# Redesigning a minibinder against an RlpA family protein

The target is a septal ring lytic transglycosylase RlpA family protein from Hyphomicrobiales.

Target sequence: MIKASFYESGHRTASGEAFDPNGFTAASRTLPFGARLHLKNPKTGQSVTVRVNDRGPFVRGRSLDLARGAAAALGMIGRGVATLEVARLD

Starting binder sequence: SKLRKLEKIIRKLLKEELEKLEKEFPGIYVSRISVMVDDGEIEANVTGLKDGKPLIPEVLIISEDELDKWESLLKKFIKKIRKKAKEVENQ

Backbone model:
Amino acid sequence: MIKASFYESGHRTASGEAFDPNGFTAASRTLPFGARLHLKNPKTGQSVTVRVNDRGPFVRGRSLDLARGAAAALGMIGRGVATLEVARLD
Amino acid sequence: SKLRKLEKIIRKLLKEELEKLEKEFPGIYVSRISVMVDDGEIEANVTGLKDGKPLIPEVLIISEDELDKWESLLKKFIKKIRKKAKEVENQ
């Protein structure tokens, strides 16, 4: 279980690719770029797979920031934060 | 709500000011600006990079009793980011 929020501002991710706020990507302090994560929001029952392409968040207690598109697919836009089940796929 | 409106204003201002920073400091760019409301507080979380390295990680937390000072706190936060950019510009 990890705490996540989302973001929609930026032009280029830390990995160097164009940021797509409607995409299915995530920022992580530690996971390698390209890592794939299966995320499930137990409160909504919704799941997505995201790819790590950015760095952050830089605050204790949050492990991921998601592109807005992934957060929308998880049903977490309204609250802005969610505690998610996470499995690394690769 | 009042916090949600302020969240949006802060996000817009940060985006505008940090885009100016990117133009001023070649090799530095901001990959992520996150502004959120959690537990009555506003958090701004920024990833700034120098040549692909996240050398400018910055966080501002505006507590509930500081909300009336949000503009001065944001200005100080932006100045802090610009100071860090100056410190790392030649690394």
């Amino acid at each position: 279980m990890i705490k996540a929020s989302f973001y929609e501002s930026g032009h280029r991710t830390a990995s160097g690719e164009a940021f797509d706020p409607n995409g299915f990507t995530a920022a992580s302090r530690t996971l390698p770029f390209g890592a794939r994560l299966h995320l499930k929001n137990p409160k909504t029952g919704q799941s997505v797979t995201v790819r790590v392409n950015d760095r952050g968040p830089f605050v204790r207690g949050r492990s991921l920031d998601l592109a807005r598109g992934a957060a929308a697919a998880l049903g977490m836009i309204g609250r802005g934060v969610a505690t998610l089940e996470v499995a690394r796929l690769d | 709500s009042k916090l949600r409106k302020l969240e949006k204003i802060i996000r817009k201002l940060l985006k505008e000011e940090l885009e100016k920073l990117e133009k001023e400091f070649p090799g530095i760019y901001v990959s992520r600006i996150s502004v959120m409301v959690d537990d009555g507080e506003i958090e701004a979380n920024v990833t700034g990079l120098k040549d692909g390295k996240p050398l400018i990680p910055e966080v501002l937390i505006i507590s509930e009793d500081e909300l009336d000072k949000w503009e001065s706190l944001l200005k100080k936060f932006i100045k802090k980011i610009r100071k860090k950019a100056k410190e790392v510009e030649n690394q």

None of these binders has been made or tested, so every structure and outcome is a computed prediction.

## 1. M36Q+E43H

Problem: Is M36Q+E43H bad news for binding?

Solution: No, it is predicted to be very good news. On the binder's first strand, Met36 lies against target Ser5, Arg62 and Val81. Gln36 leaves Val81 and adds a hydrogen bond to Arg62. On the second strand, His43 replaces Glu43's salt bridge to that arginine with a hydrogen bond. Binder Asp38 now pairs with Arg62 and touches Val81, suggesting a better polar network, though neither change can be credited alone. This variant becomes the parent sequence.

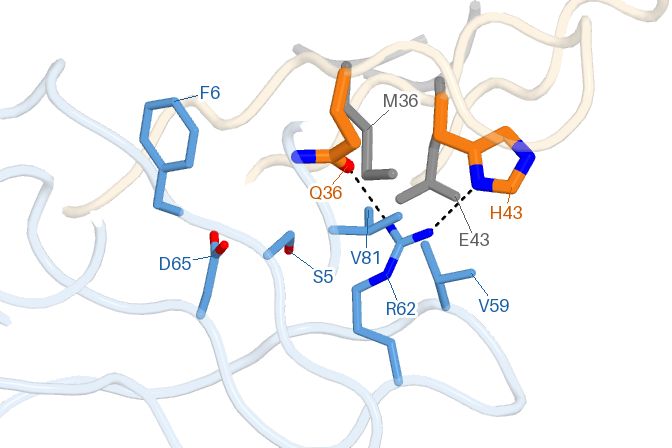
M36Q+E43H, with old side chains in gray, new ones in orange, and target residues including Ser5, Arg62 and Val81 in blue. In every panel, a dashed line is a polar contact in that particular model; the description keeps to bonds found in a majority of the models.

## 2. R32F+H43A

Problem: Does R32F+H43A bind better or worse than the parent sequence?

Solution: Much worse, by prediction, with no reliable placement on the target. In the parent sequence, first-strand Arg32 rests against target Tyr7 and Pro57, hydrogen-bonds to the Arg55 backbone and forms a salt bridge with Asp65. Phenylalanine cannot supply those polar interactions, nor can alanine keep His43's bond to target Arg62. Both changes are dropped.

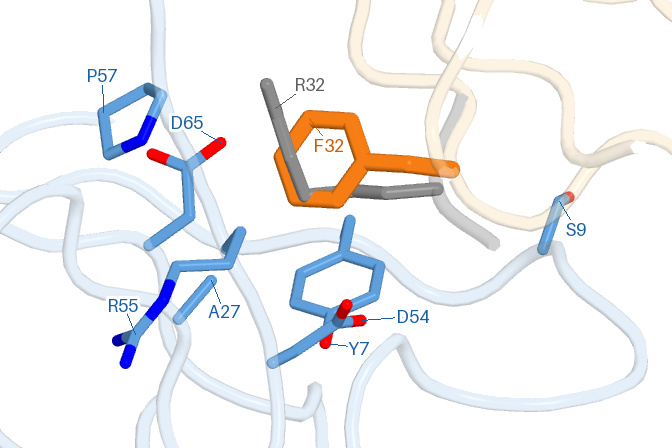
R32F near target Tyr7, Arg55, Pro57 and Asp65.

## 3. N45V

Problem: If we swap in N45V, does the binder hold on any differently?

Solution: Yes, its predicted hold weakens sharply. Second-strand Asn45 hydrogen-bonds to the backbone of target Phe58 and touches target Val59, whereas the variant has no dependable bound structure. Valine's side chain cannot hydrogen-bond, which suggests this spot needs a polar group. Asn45 stays.

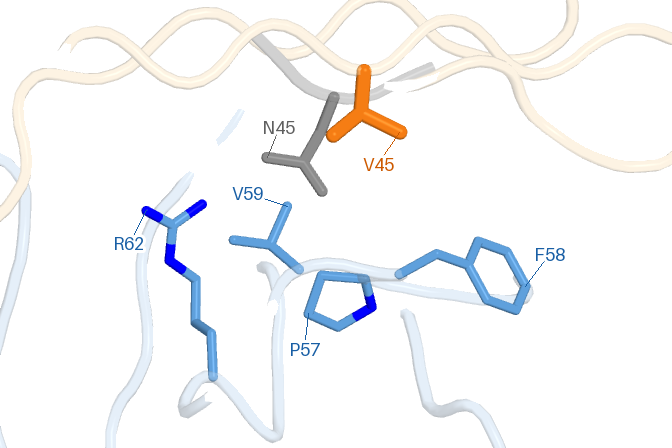
N45V near target Pro57, Phe58 and Val59.

## 4. S34F+E58M

Problem: Would you expect S34F+E58M to loosen the binder's hold?

Solution: Yes, the modelled hold loosens greatly, and the binder's position becomes uncertain. First-strand Ser34 hydrogen-bonds to target Asp65, while binder loop residue Glu58 only grazes target Phe58. Trading a small hydroxyl for a bulky ring seems the likelier cause, but the changes are not separated. Neither is kept.

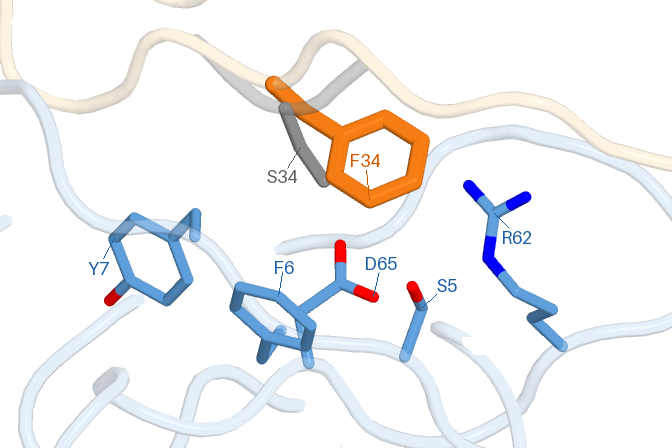
S34F near target Ser5, Phe6, Tyr7 and Asp65.

## 5. D38L

Problem: Would D38L be preferred over the parent sequence?

Solution: No, the parent sequence is predicted to bind far better and is retained. Its first-strand Asp38 forms salt bridges with target Lys3 and Arg62 and touches Val81. With leucine, no convincing complex emerges, probably because a hydrocarbon cannot balance those positive charges.

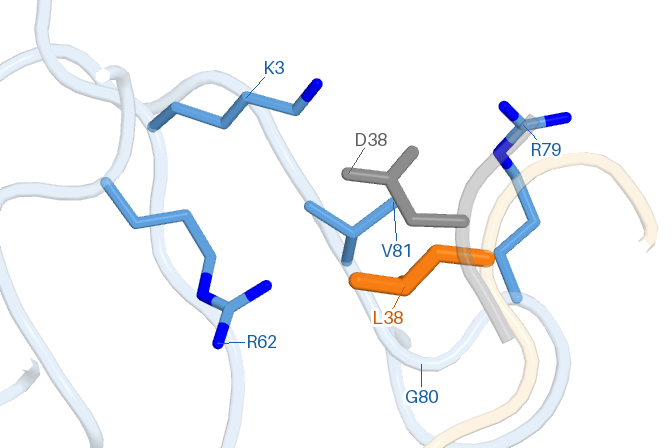
D38L near target Lys3, Arg62 and Val81.

## 6. V46W

Problem: Does V46W lose or gain affinity relative to the parent sequence?

Solution: It gains predicted affinity. At this second-strand position, valine and tryptophan alike merely brush target Phe58. Elsewhere, binder Ile33 settles against target Ser9. The larger ring might adjust how the strands sit, but the contacts do not really explain the gain. Trp46 joins the parent sequence.

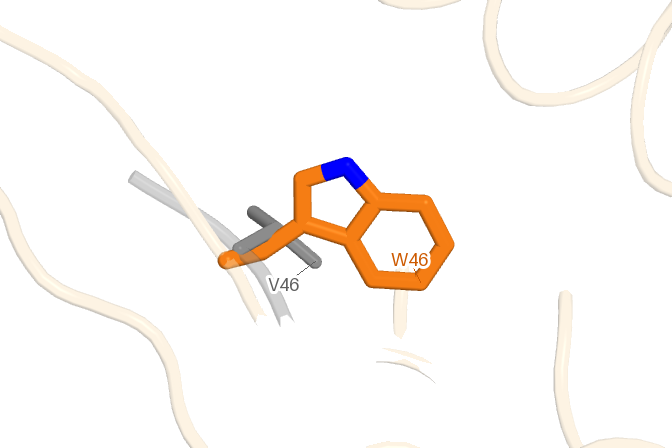
V46W, with no target residue close enough to draw.

## 7. Y29F

Problem: Is Y29F bad news for binding?

Solution: No, the prediction is about the same. First-strand Tyr29 touches target Arg12 and hydrogen-bonds to the backbones of Thr13 and Ala14. Phe29 loses the bonds but lies against that whole stretch, so added packing may offset the missing hydroxyl. The parent sequence keeps Tyr29.

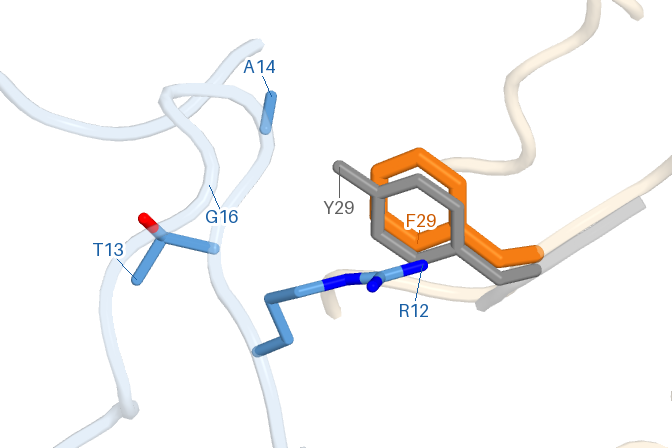
Y29F near target Arg12, Thr13 and Ala14.

## 8. R32K+L49K

Problem: Does R32K+L49K leave binding better or worse?

Solution: Far worse in the prediction, which finds no trustworthy binding arrangement. Lysine keeps binder Arg32's charge but lacks the flat, branched head suited to bonding with both target Asp65 and the Arg55 backbone. Second-strand Leu49, which touches target Ala14, also becomes charged. Either change could be responsible, and both are discarded.

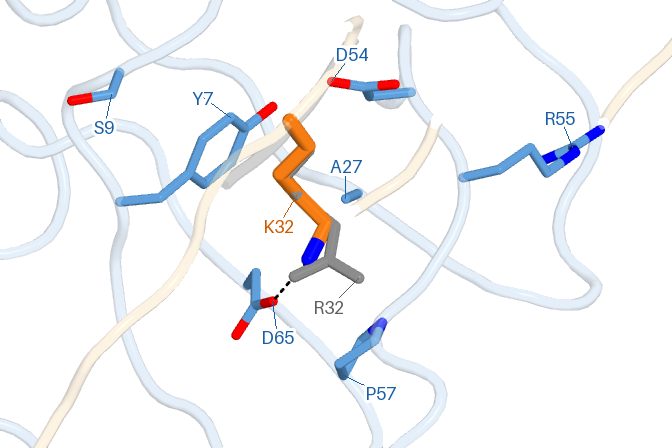
R32K near target Tyr7, Arg55 and Asp65.

## 9. I33T

Problem: With I33T swapped in, does the binder hold the target differently?

Solution: Yes, its computed hold is much weaker. First-strand Thr33 keeps Ile33's backbone hydrogen bond with target Ser9 but loses the packing there. Binder Tyr29 and Gln36 lose hydrogen bonds to target Thr13 and Arg62 respectively, although binder Glu22 gains one to His11. A smaller, more polar side chain may seat the strand less well. Ile33 stays.

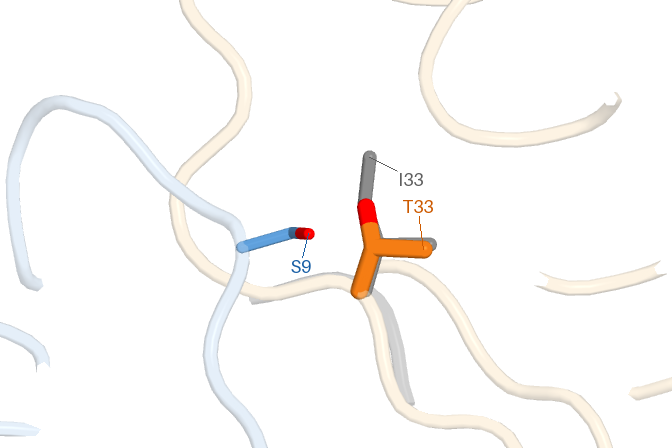
I33T beside target Ser9.

## 10. I33L+L49R

Problem: Would you expect I33L+L49R to loosen the hold?

Solution: Yes, the predicted loss is large. Leu33 preserves the contacts with target Ser9, and Arg49 still touches target Ala14, so the local contacts do not explain it. Further off, binder Tyr29 and Ser31 lose hydrogen bonds to target Thr13 and Asp54, while new ones form with target His11. This hints at a shifted strand. Neither change is kept.

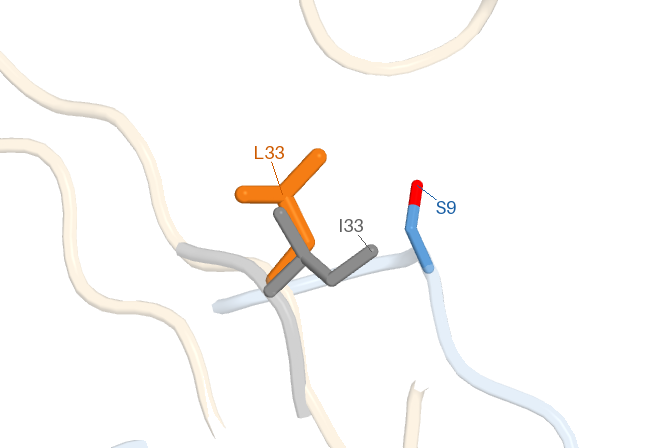
I33L beside target Ser9.

## 11. S34T

Problem: Would S34T be preferred for engaging the target?

Solution: No, the parent sequence is expected to bind better. Thr34 keeps serine's hydrogen bond to target Asp65 and also presses against that residue. Nearby, binder Ile33 loses its backbone bond with target Ser9, and binder Gln36 switches its hydrogen bond from target Arg62 to Phe6. The extra methyl group may crowd a tight site. Ser34 stays.

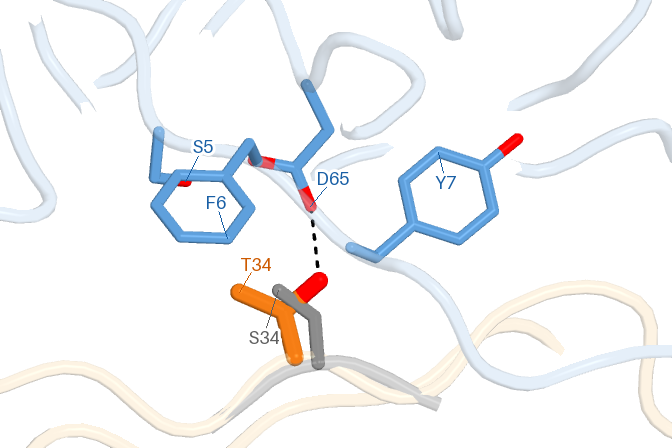
S34T near target Phe6, Tyr7 and Asp65.

## 12. I33E

Problem: Does the I33E variant lose or gain affinity?

Solution: It loses a great deal of predicted affinity and cannot be placed reliably. Binder Ile33 meets target Ser9 through packing and a backbone hydrogen bond. Glutamate has the same backbone atoms, so its charge or its weaker preference for strands is the more plausible trouble. The change is dropped.

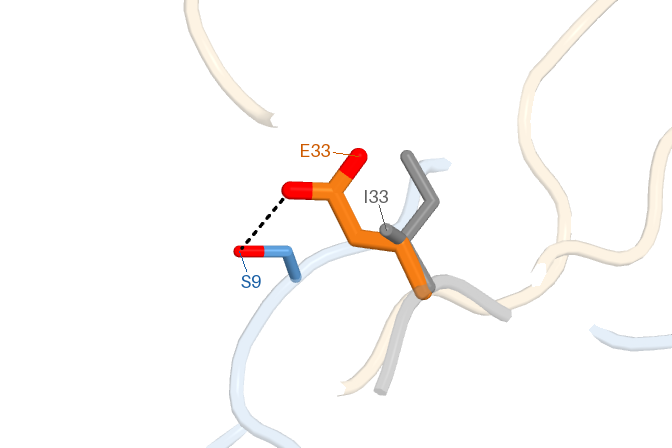
I33E beside target Ser9.

## 13. E22Q+I33R

Problem: Is E22Q+I33R bad news for the binder?

Solution: Yes, predicted binding falls steeply, leaving no well-defined complex. Glu22, on the binder's first helix, has no consistent target contact, so suspicion falls on replacing Ile33 beside target Ser9. That fits the earlier variants at this position, though E22Q is not tried alone. The parent sequence stands.

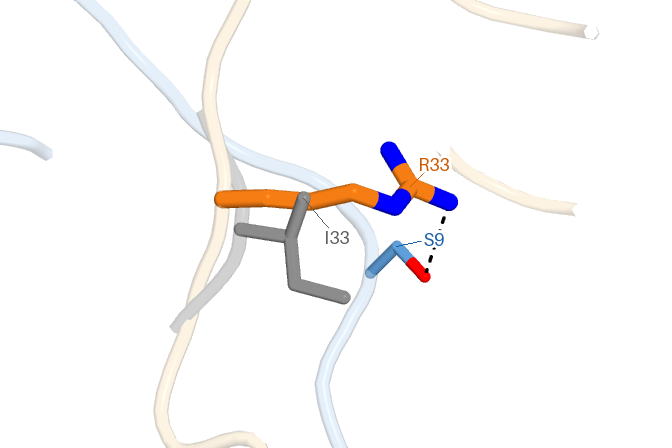
I33R beside target Ser9.

## 14. K15N+D38E

Problem: Does K15N+D38E bind better or worse than the parent sequence?

Solution: Worse, as modelled. On the first helix, Asn15 hydrogen-bonds to target Ser9, which Lys15 scarcely reaches. Glu38 retains aspartate's salt bridges with target Lys3 and Arg62. However, binder Gln36 and His43 lose contacts with Arg62, and binder Ile33 loses its packing against Ser9. Each new side chain could be disturbing its neighbors, and neither is kept.

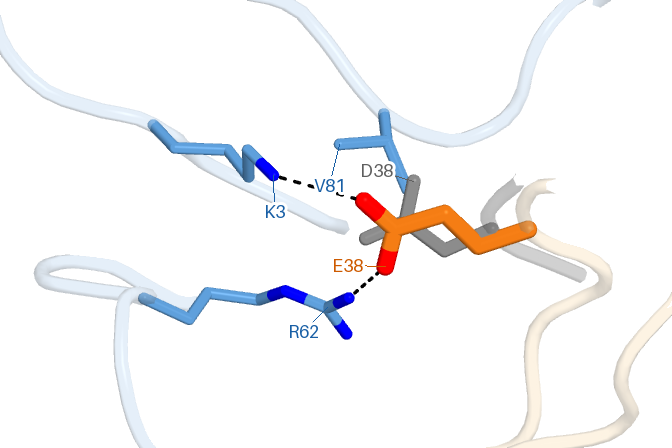
D38E near target Lys3, Arg62 and Val81.

## 15. E22N+S34G

Problem: If we swap in E22N+S34G, is the hold any different?

Solution: Yes, it is predicted to be far weaker, with the binder's placement unresolved. Binder Glu22 has no lasting target contact to lose. Glycine, however, removes Ser34's hydrogen bond to target Asp65 and tends to make strands more flexible, so it is the stronger suspect. Both changes are discarded.

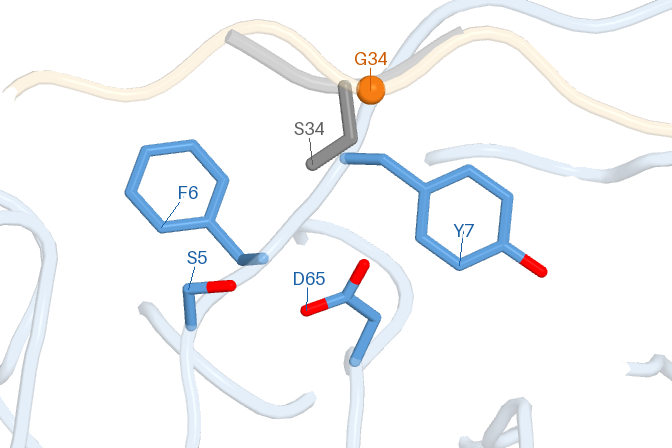
S34G near target Phe6, Tyr7 and Asp65.

## 16. R32K+T47N

Problem: Would you expect R32K+T47N to loosen the binder's grip?

Solution: Yes, the computed grip is much looser. Lys32 keeps the salt bridge with target Asp65 but loses arginine's contacts with Pro57 and the Arg55 backbone. Second-strand Asn47 preserves Thr47's hydrogen bond to target Arg55 but not the packing against it. Binder Ser31 also loses its bond to target Asp54. Keeping the charge pair is apparently not enough, and the parent sequence remains.

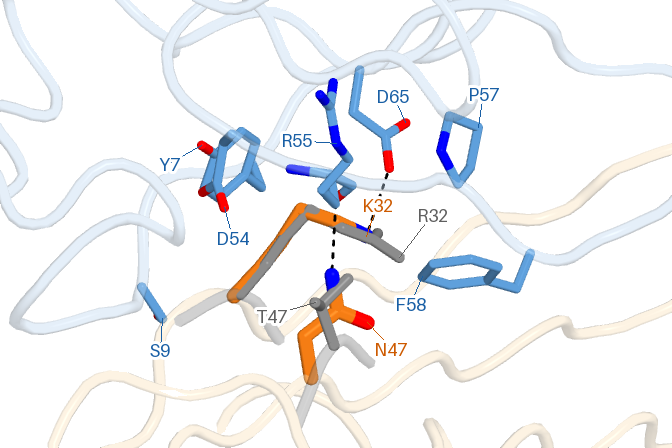
R32K+T47N near target Arg55, Pro57, Phe58 and Asp65.

## 17. N45D+L49I

Problem: Would N45D+L49I be preferred over the parent sequence?

Solution: Yes, it is predicted to bind better. In the current parent sequence, Asn45 only touches target Val59. Asp45 adds a hydrogen bond to the target's Phe58 backbone, despite lying near the like-charged Asp65. Ile49 touches target Ala14 as leucine does.

Binder Arg32 gains contact with target Gly56, binder Gln36 moves from target Arg62 to Phe6 and Gly80, and binder Ile33 loses its backbone bond with target Ser9. Aspartate is a good hydrogen-bond acceptor and isoleucine suits strands, so either could help. Both enter the parent sequence.

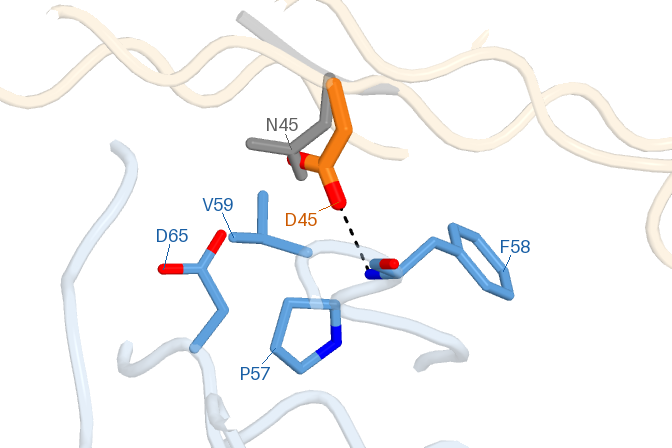
N45D near target Phe58, Val59 and Asp65.

## 18. R32F+Q36M

Problem: Does R32F+Q36M lose or gain affinity?

Solution: It loses heavily in predicted affinity. Phe32 still fits against target Tyr7, Gly56 and Pro57, but lacks arginine's salt bridge to Asp65 and hydrogen bond to Arg55. Met36 gives up glutamine's bond to the target's Phe6 backbone, and binder Asp38 loses its salt bridge with target Arg62. Nonpolar packing seems a poor substitute here. Neither change is kept.

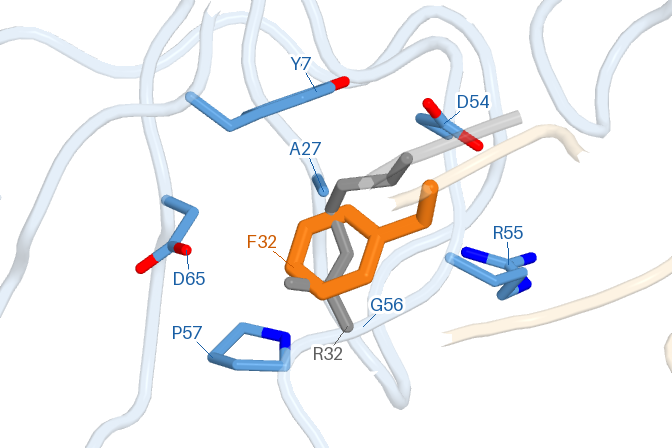
R32F near target Tyr7, Gly56, Pro57 and Asp65.

## What this target wants from a binder

The best design carries M36Q+E43H+N45D+V46W+L49I. It is predicted to bind far better than the starting binder, with a confidently modelled interface.

Final sequence: SKLRKLEKIIRKLLKEELEKLEKEFPGIYVSRISVQVDDGEIHADWTGIKDGKPLIPEVLIISEDELDKWESLLKKFIKKIRKKAKEVENQ

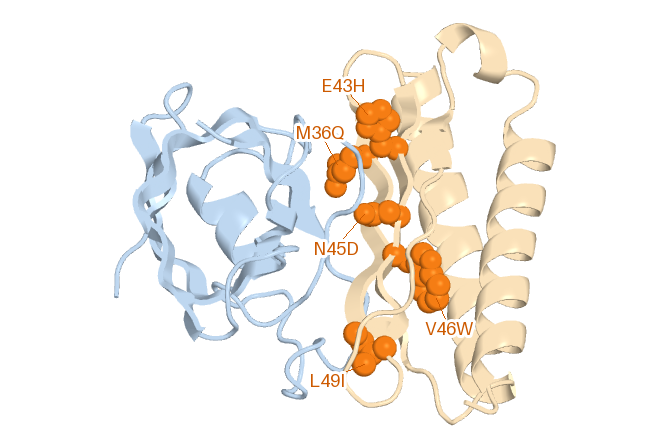
The final complex, with the target in pale blue, the binder in pale orange and side chains that differ from the start as orange spheres.

The predictions favor a first strand that matches the target's polar groups closely. Binder Arg32 and a small, hydroxyl-bearing Ser34 engage target Asp65, while binder Asp38 pairs with target Lys3 and Arg62. Isoleucine is preferred at position 33, beside target Ser9. Every variant lacking Arg32 fares much worse, although each also carries another change. Position 29 is more forgiving and accepts tyrosine or phenylalanine.

The predictions also favor binder Gln36 with His43, and Asp45 with Ile49, each supported as a pair. Position 45 appears to need a hydrogen-bonding group for the target's Phe58 backbone, and position 49 a hydrophobic one beside target Ala14. Binder Trp46 helps for reasons the contacts leave unclear.

The results argue against nonpolar replacements at binder positions 32, 38 and 45, polar or charged ones at 33, and anything larger or smaller than serine at 34. Positive charge at 49 is also suspect, though seen only alongside other changes. Even a change as mild as S34T can preserve its own hydrogen bond and still weaken predicted binding.